Client: A tyrosine on a strand lies beside a helix at this site. What protein does it belong to?

Consultant: An N-acetyltransferase domain-containing protein from a marine sediment metagenome, possibly just one domain of it. All the structures here, and every verdict on binding, are computed rather than measured.

Client: The target sequence is: MRPTKTIYRFLEDKDRDQITKLWNATDIPKFPTSYPEIVAERDGEIIGFLAIHHNQECVLVEPMLCQGRATYWGLWHALEAIFKSIGVTNYSFRLEPHRVAHERLANSRVKKGELRSLGYYKGYMWYERAVA

The starting binder, a nanobody numbered sequentially along its chain, is: QVQLVESGGGLVQAGGTLKLSCAASGSTSGILVMAWYRQAPGKQRELVASILGKSNTTYADSVKGRFTISKDNAENTLYLRMNSLKPEDTAVYYCKAFTFADFREYNYWGQGTQVTVSS

This is the structural model for those sequences.
């Protein structure tokens, strides 16, 4: 039996309809200002995505939608592998206040020493991560 | 699988310009990062420049302002334009592509192209 692979790749124009459909099926009222850059694909279907918004001050890293916990962690591992590949050893990110489940996961990771909480700033909860 | 073939290396005088190319083929849709590395004799291979996606670039401090990484997505070709070349830029330059699937990291390397900068 050949296992089905989840491939993490950059967004292509063909993905836009699936992303819109997946977002519209959620109760989240506002599409984020950052459009997805990385998608998780399995069997030709988009099963998760996240955006990277990199500027001089921050990296906005938010799994925007994931089908299951495995895809959630796959997106984060892909992101950190990307950072390792380009020589980034430390980054910060923030969570939108409406993403309660993501905040709980981040705070659990702070308790485990995987993240450092930077606190609340300009309407967001901020965290710091060292990439090994 | 991804295959990478570099070209454009050669001998150039200090202060000169050179443009490296790296043609990618195979399963190129999964490429997340492309980068140029270099290795001088007796030294460790080091990152020179990288491009994430279409236009998100990073550079080693030693090449900032002199080197430009770019990518032609239609032809899956990575470029490195090297201006104001110095003898310390002499090295074998390698193209790298990075993919990620099922929690596994895959790094693909080209064969390298020699750049020699004479004073």
């Amino acid at each position: 039996m050949r296992p089905t692979k989840t491939i993490y790749r950059f967004l292509e124009d063909k993905d836009r309809d699936q992303i819109t459909k997946l977002w519209n099926a959620t109760d989240i009222p506002k599409f984020p200002t950052s459009y997805p850059e990385i998608v998780a694909e399995r069997d030709g279907e988009i099963i998760g995505f996240l955006a990277i918004h990199h500027n001089q001050e921050c990296v906005l890293v938010e799994p925007m939608l994931c089908q299951g916990r495995a895809t959630y962690w796959g997106l984060w591992h892909a992101l950190e592998a990307i950072f390792k590949s380009i020589g980034v050893t430390n980054y910060s990110f923030r969570l939108e206040p409406h993403r309660v489940a993501h905040e709980r996961l981040a705070n659990s990771r702070v308790k485990k020493g995987e993240l450092r909480s930077l606190g609340y700033y300009k309407g967001y909860m901020w965290y710091e991560r060292a990439v090994a | 699988q991804v295959q990478l073939v570099e070209s454009g290396g050669g001998l150039v005088q200090a202060g000169g310009t050179l443009k490296l190319s790296c043609a990618a083929s195979g399963s190129t849709s999964g490429i997340l990062v492309m980068a140029w590395y270099r290795q001088a004799p007796g030294k460790q291979r080091e990152l020179v420049a990288s491009i994430l996606g279409k236009s998100n670039t990073t550079y080693a401090d030693s090449v900032k302002g002199r080197f430009t990484i770019s990518k032609d997505n239609a032809e899956n070709t990575l470029y490195l334009r090297m201006n104001s070349l110095k003898p310390e830029d002499t090295a074998v330059y390698y193209c790298k592509a990075f993919t990620f699937a099922d929690f596994r990291e895959y790094n693909y390397w080209g064969q390298g192209t020699q750049v020699t900068v004479s004073s």

How do they meet?

Consultant: The binder's CDR3 pairs its backbone with target T6 and Y8, and rests against the helix carrying W73, H77 and A81. Binder L32, V33 and L52 cover a hydrophobic patch formed by target F10, I82 and I86.

Client: Does S29K, in CDR1, make it a weaker binder?

Consultant: Not weaker, just about equivalent in the prediction, so we keep the starting design. The serine only grazes target R9 and E12. Lysine lies against R9 and forms a salt bridge with target E41, but it also brings positive charge near target R9 and K14. Attraction and repulsion may roughly cancel.

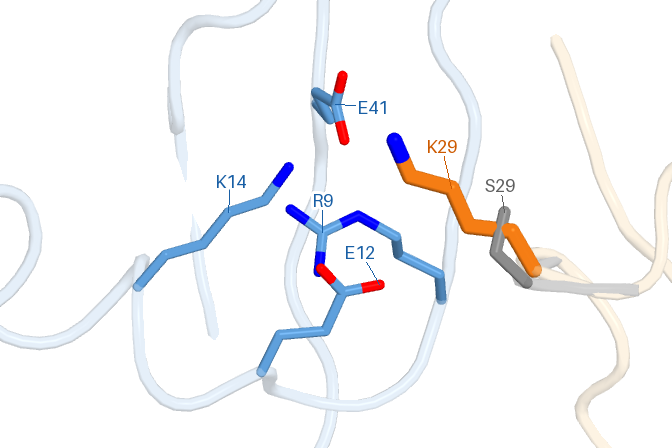
S29K near target R9, E12, K14 and E41, with the old side chain gray, the new one orange and target residues blue. These views use one predicted model apiece and draw its polar contacts as dashes; the text counts only contacts that most of the models share.

Client: Does S29R improve recognition of the target?

Consultant: Yes, predicted recognition improves, and this becomes the best design so far. Arginine has the same positive neighbours as lysine, but it bridges to both target glutamates, E12 and E41. Its broad guanidinium group can serve two partners, which probably tips the balance, even though binder Y37 loses a hydrogen bond to the backbone of target S85.

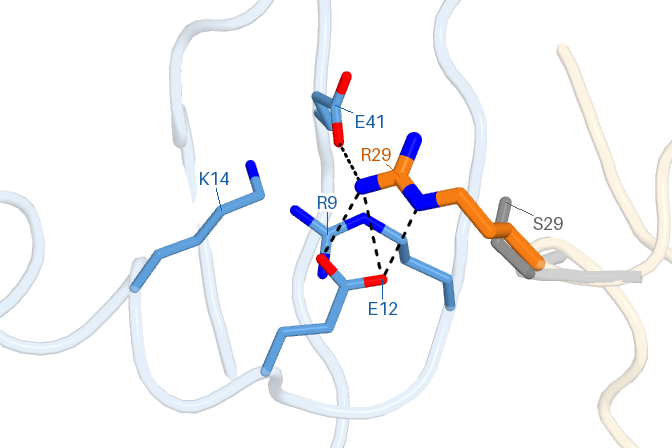
S29R with target R9, E12, K14 and E41.

Client: How does R29D with S50A, in CDR2, stack up against the best design so far?

Consultant: Behind it on predicted binding. Aspartate gives up both salt bridges and hardly reaches target R9 or E12. Alanine sits against target I86 more closely than serine does, and binder L52 and T58 gain contact with I86 while V33 loses it. I suspect the missing salt bridges, although this mutant cannot separate the two mutations.

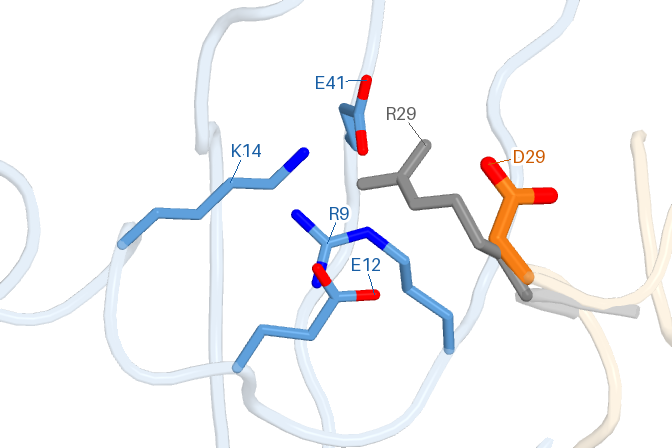
R29D with target R9, E12, K14 and E41.

Client: Describe the change in predicted affinity from F100V, in CDR3.

Consultant: Predicted affinity rises, making this the best design so far. Phenylalanine touches target Y8, H77, A78 and A81. Valine touches only Y8 and A78, and keeps the backbone hydrogen bond with Y8. Target H77 now forms a hydrogen bond with the backbone of binder F103 and contacts binder E105, though E105 loses its salt bridge to target K84. The smaller side chain may let the loop settle against the helix, and valine also suits a strand-like backbone.

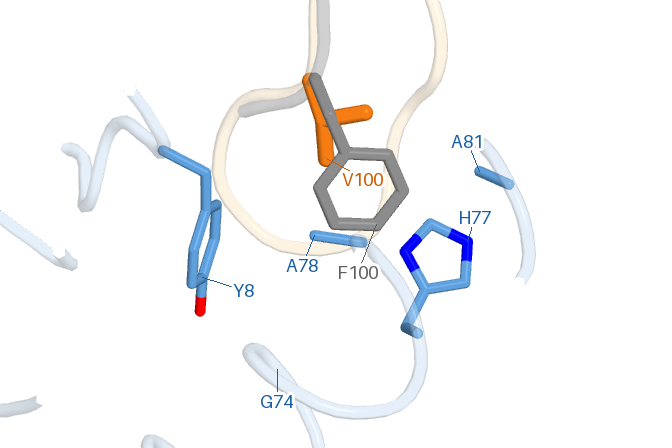
F100V with target Y8, G74, H77, A78 and A81.

Client: How does R29M change affinity?

Consultant: It probably lowers it, going by the prediction, so arginine stays. Methionine still lies along target R9 and removes the charge repulsion, but it cannot form salt bridges with E12 or E41. Binder N56 also loses its hydrogen bond to target H54, and binder F98 its contact with I82. A long side chain alone seems insufficient at position 29.

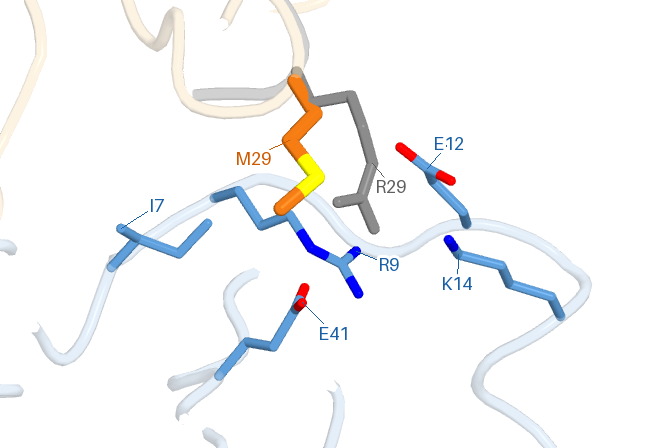
R29M with target I7, R9, E12, K14 and E41.

Client: Would G30P, next door in CDR1, weaken binding?

Consultant: No, it is predicted to be about equivalent, and we keep glycine. Both residues only brush target Y8 and R9. Binder L32 gains contact with target I38, and binder L52 with target I52, without evident benefit. Proline restricts the backbone far more than glycine, yet the loop appears to accept it.

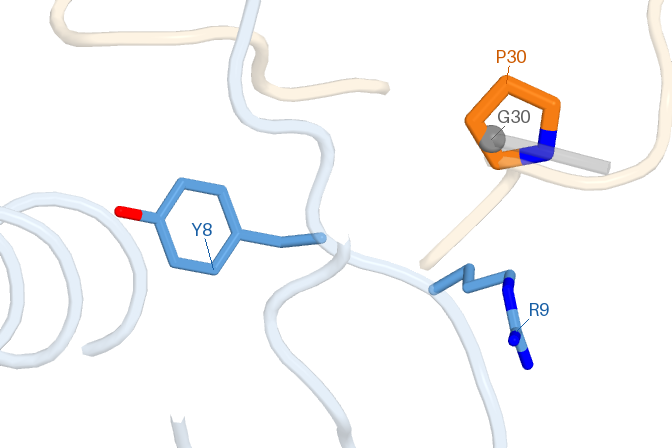
G30P with target Y8 and R9.

Client: Do N56K in CDR2 and K96L in CDR3 together improve recognition?

Consultant: No, predicted recognition is essentially unaffected, so neither is kept. Lysine at 56 still touches target H54 but lacks the asparagine's hydrogen bond. Position 96 has no consistent target contact here as either lysine or leucine, and binder E105 slips off target H77. The bond to H54 may be worth little, unless the mutations offset each other.

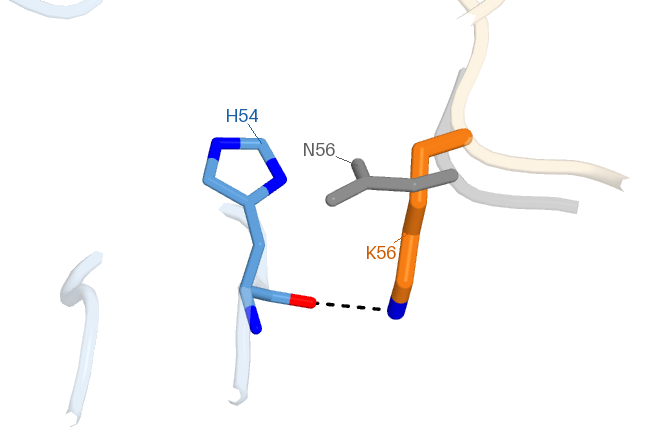
N56K with target H54.

Client: Where does F98L with R104H, both in CDR3, stand on binding?

Consultant: Ahead in the prediction, so both enter the best design so far. Leucine keeps the phenylalanine's contacts with target A81 and I82 but leaves S85, which binder V33 now touches. Binder E105 loses contact with target H77. Position 104 only skims H77 as arginine or histidine, though the swap removes a full positive charge. Leucine may fit the helix face more comfortably, but neither mutation can be credited alone.

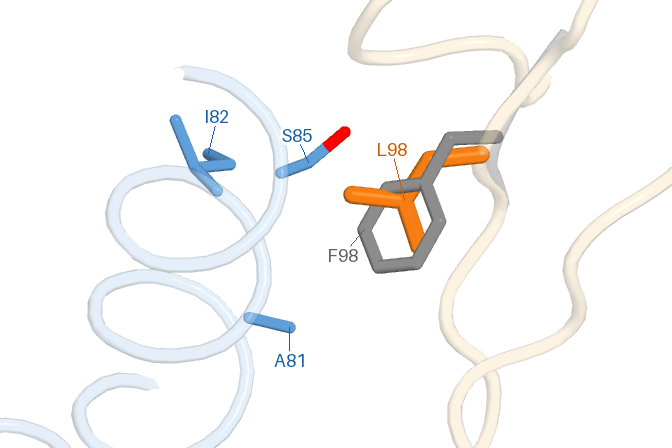
F98L with target A81, I82 and S85.

Client: What happens to predicted affinity with S50T?

Consultant: It holds steady, and serine stays. Threonine's extra methyl group turns a glancing contact with target I86 into a closer one. That is a reasonable match for an isoleucine, but apparently too small an addition to matter.

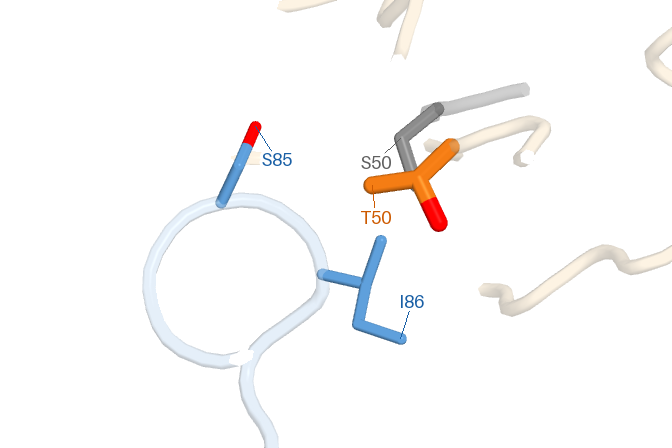
S50T with target S85 and I86.

Client: How do G30Y and N56I together change affinity?

Consultant: They probably leave it unchanged, by the prediction, and neither is carried forward. Tyrosine reaches target I7 and R9, where glycine makes almost no contact. Isoleucine drops the hydrogen bond to target H54 and finds no lasting partner, while binder T58 gains a hydrogen bond to the backbone of target I86. Gains and losses could be cancelling, or all could be minor.

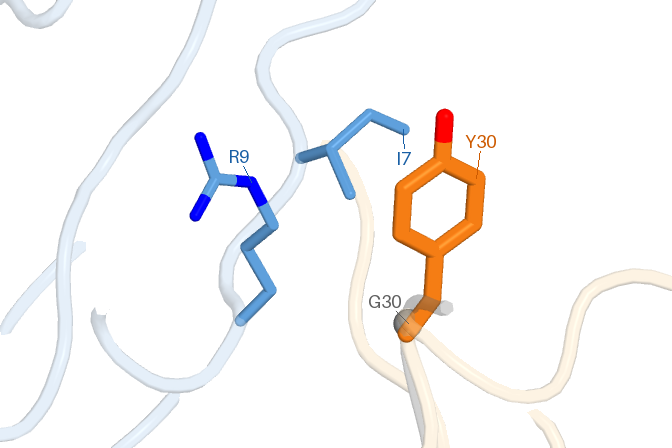
G30Y with target I7 and R9.

Client: Might N56Q with L98I give a weaker binder?

Consultant: Yes, a far weaker one is predicted, so both are set aside. Glutamine makes hydrogen bonds to target E37 and to the backbone of target I52 and H54. Isoleucine, however, leaves target A81 and I82 and touches S85 instead. Binder V33 loses its contact with S85, and binder K96 loses the hydrogen bond it makes to S85 in the best design so far. Since other mutants tolerate changes at 56, I suspect that isoleucine, which branches nearer the backbone than leucine, fits poorly. The pair cannot prove that.

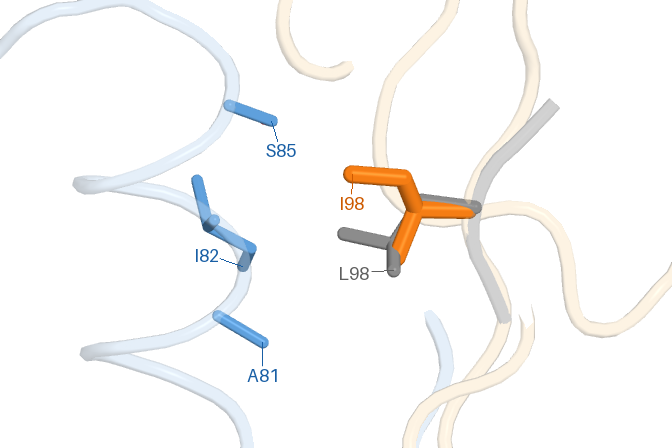
L98I with target A81, I82 and S85.

Client: Does R29S with V100Y improve recognition?

Consultant: No, predicted recognition worsens, and we keep neither. Serine forfeits the salt bridges to target E12 and E41. Tyrosine keeps the backbone bond with target Y8 and spreads onto H77 and A81, as phenylalanine does. Binder F103 loses its backbone bond to H77, and binder L32 comes off Y8. This resembles undoing two earlier gains, so both mutations plausibly contribute.

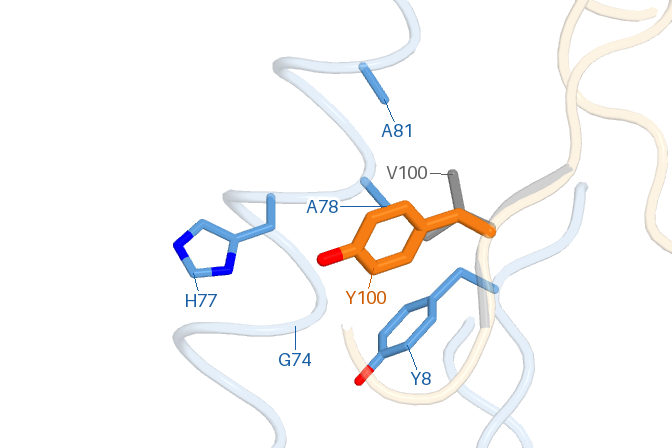
V100Y with target Y8, G74, H77, A78 and A81.

Client: How does S50K with V100Y compare with the best design so far?

Consultant: Far behind on predicted binding, so neither is adopted. Lysine reaches further than serine, touching target S85 and I86 and bonding to the S85 backbone. Tyrosine adds contacts with target G74 and H77, including a hydrogen bond to H77. Yet binder L32 again loses Y8, and binder V33 and K96 both lose S85. The two larger side chains may crowd out their neighbours, and a charge beside hydrophobic I86 may be costly. Their separate shares are unknown.

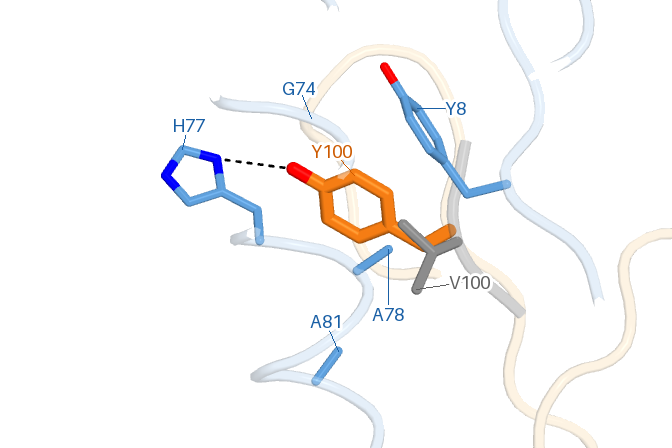
V100Y with target Y8, G74, H77, A78 and A81.

Client: Describe the change in predicted affinity from G30Y alone.

Consultant: Predicted affinity stays level, so glycine remains. The ring again lies on target I7 and R9, and binder T58 again bonds to the backbone of target I86. Those additions seem to bring little. Since the outcome is the same with or without N56I, the asparagine's bond to target H54 also looks dispensable.

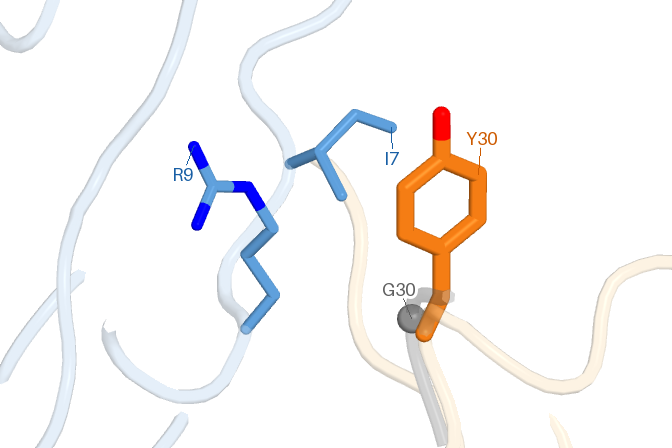
G30Y with target I7 and R9.

Client: How do D102Q and F103L, in CDR3, change affinity?

Consultant: The prediction is that they lower it, so neither is kept. Glutamine retains the contact with target K5 and the backbone pairing with T6, but its side chain bonds to the backbone of T4 instead of T6. It also removes a negative charge near K5. Leucine keeps the backbone bond to target H77 and the contact with W73, but loses the phenylalanine's reach to A70 and G74. Either mutation could account for the drop.

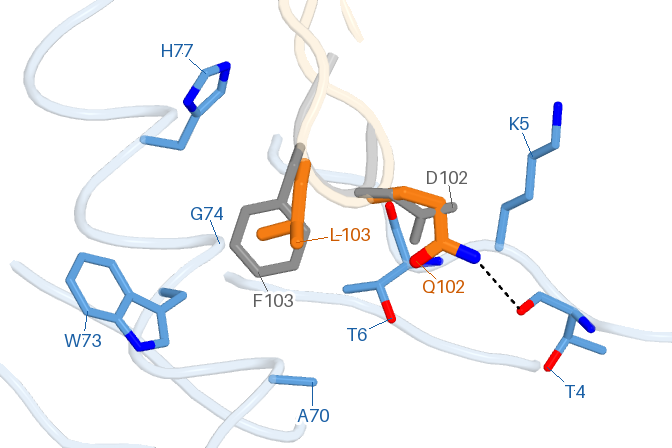
D102Q and F103L with target T4, K5, T6, A70, W73, G74 and H77.

Client: Which design is best overall?

Consultant: The one carrying S29R, F98L, F100V and R104H. It is predicted to bind far better than the start, with moderate confidence in the modelled interface. Its sequence is: QVQLVESGGGLVQAGGTLKLSCAASGSTRGILVMAWYRQAPGKQRELVASILGKSNTTYADSVKGRFTISKDNAENTLYLRMNSLKPEDTAVYYCKALTVADFHEYNYWGQGTQVTVSS

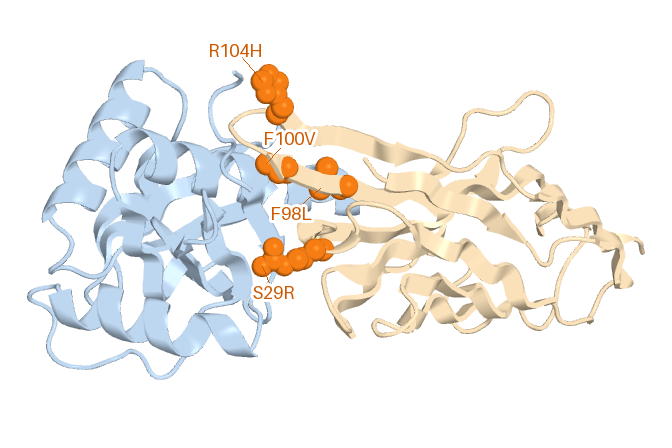
The final complex, with the target pale blue, the binder pale orange and the side chains that differ from the start as orange spheres.

Client: So what does this target want from a binder?

Consultant: The predictions favor a CDR3 that pairs its backbone with target T6 and Y8 through binder positions 102 and 100, with a compact valine at 100. They favor arginine at binder position 29, reaching both target E12 and E41. Binder L32, V33, L52 and L98 supply hydrophobic cover across target F10, A81, I82 and I86, though L98 is supported only together with H104, and the other three are never varied. Binder D102 and F103 are worth keeping as a pair, with the ring against target A70, W73 and G74. In the final model, binder K96 and E105 add polar links to target S85 and K84.

Binder positions 30 and 56 look tolerant, and serine or threonine serves at 50. The predictions argue against losing the arginine at 29 or putting an aromatic ring at 100 and, from paired mutations only, against isoleucine at 98 or lysine at 50. Extra contacts seem to help little when they displace those of neighbouring residues.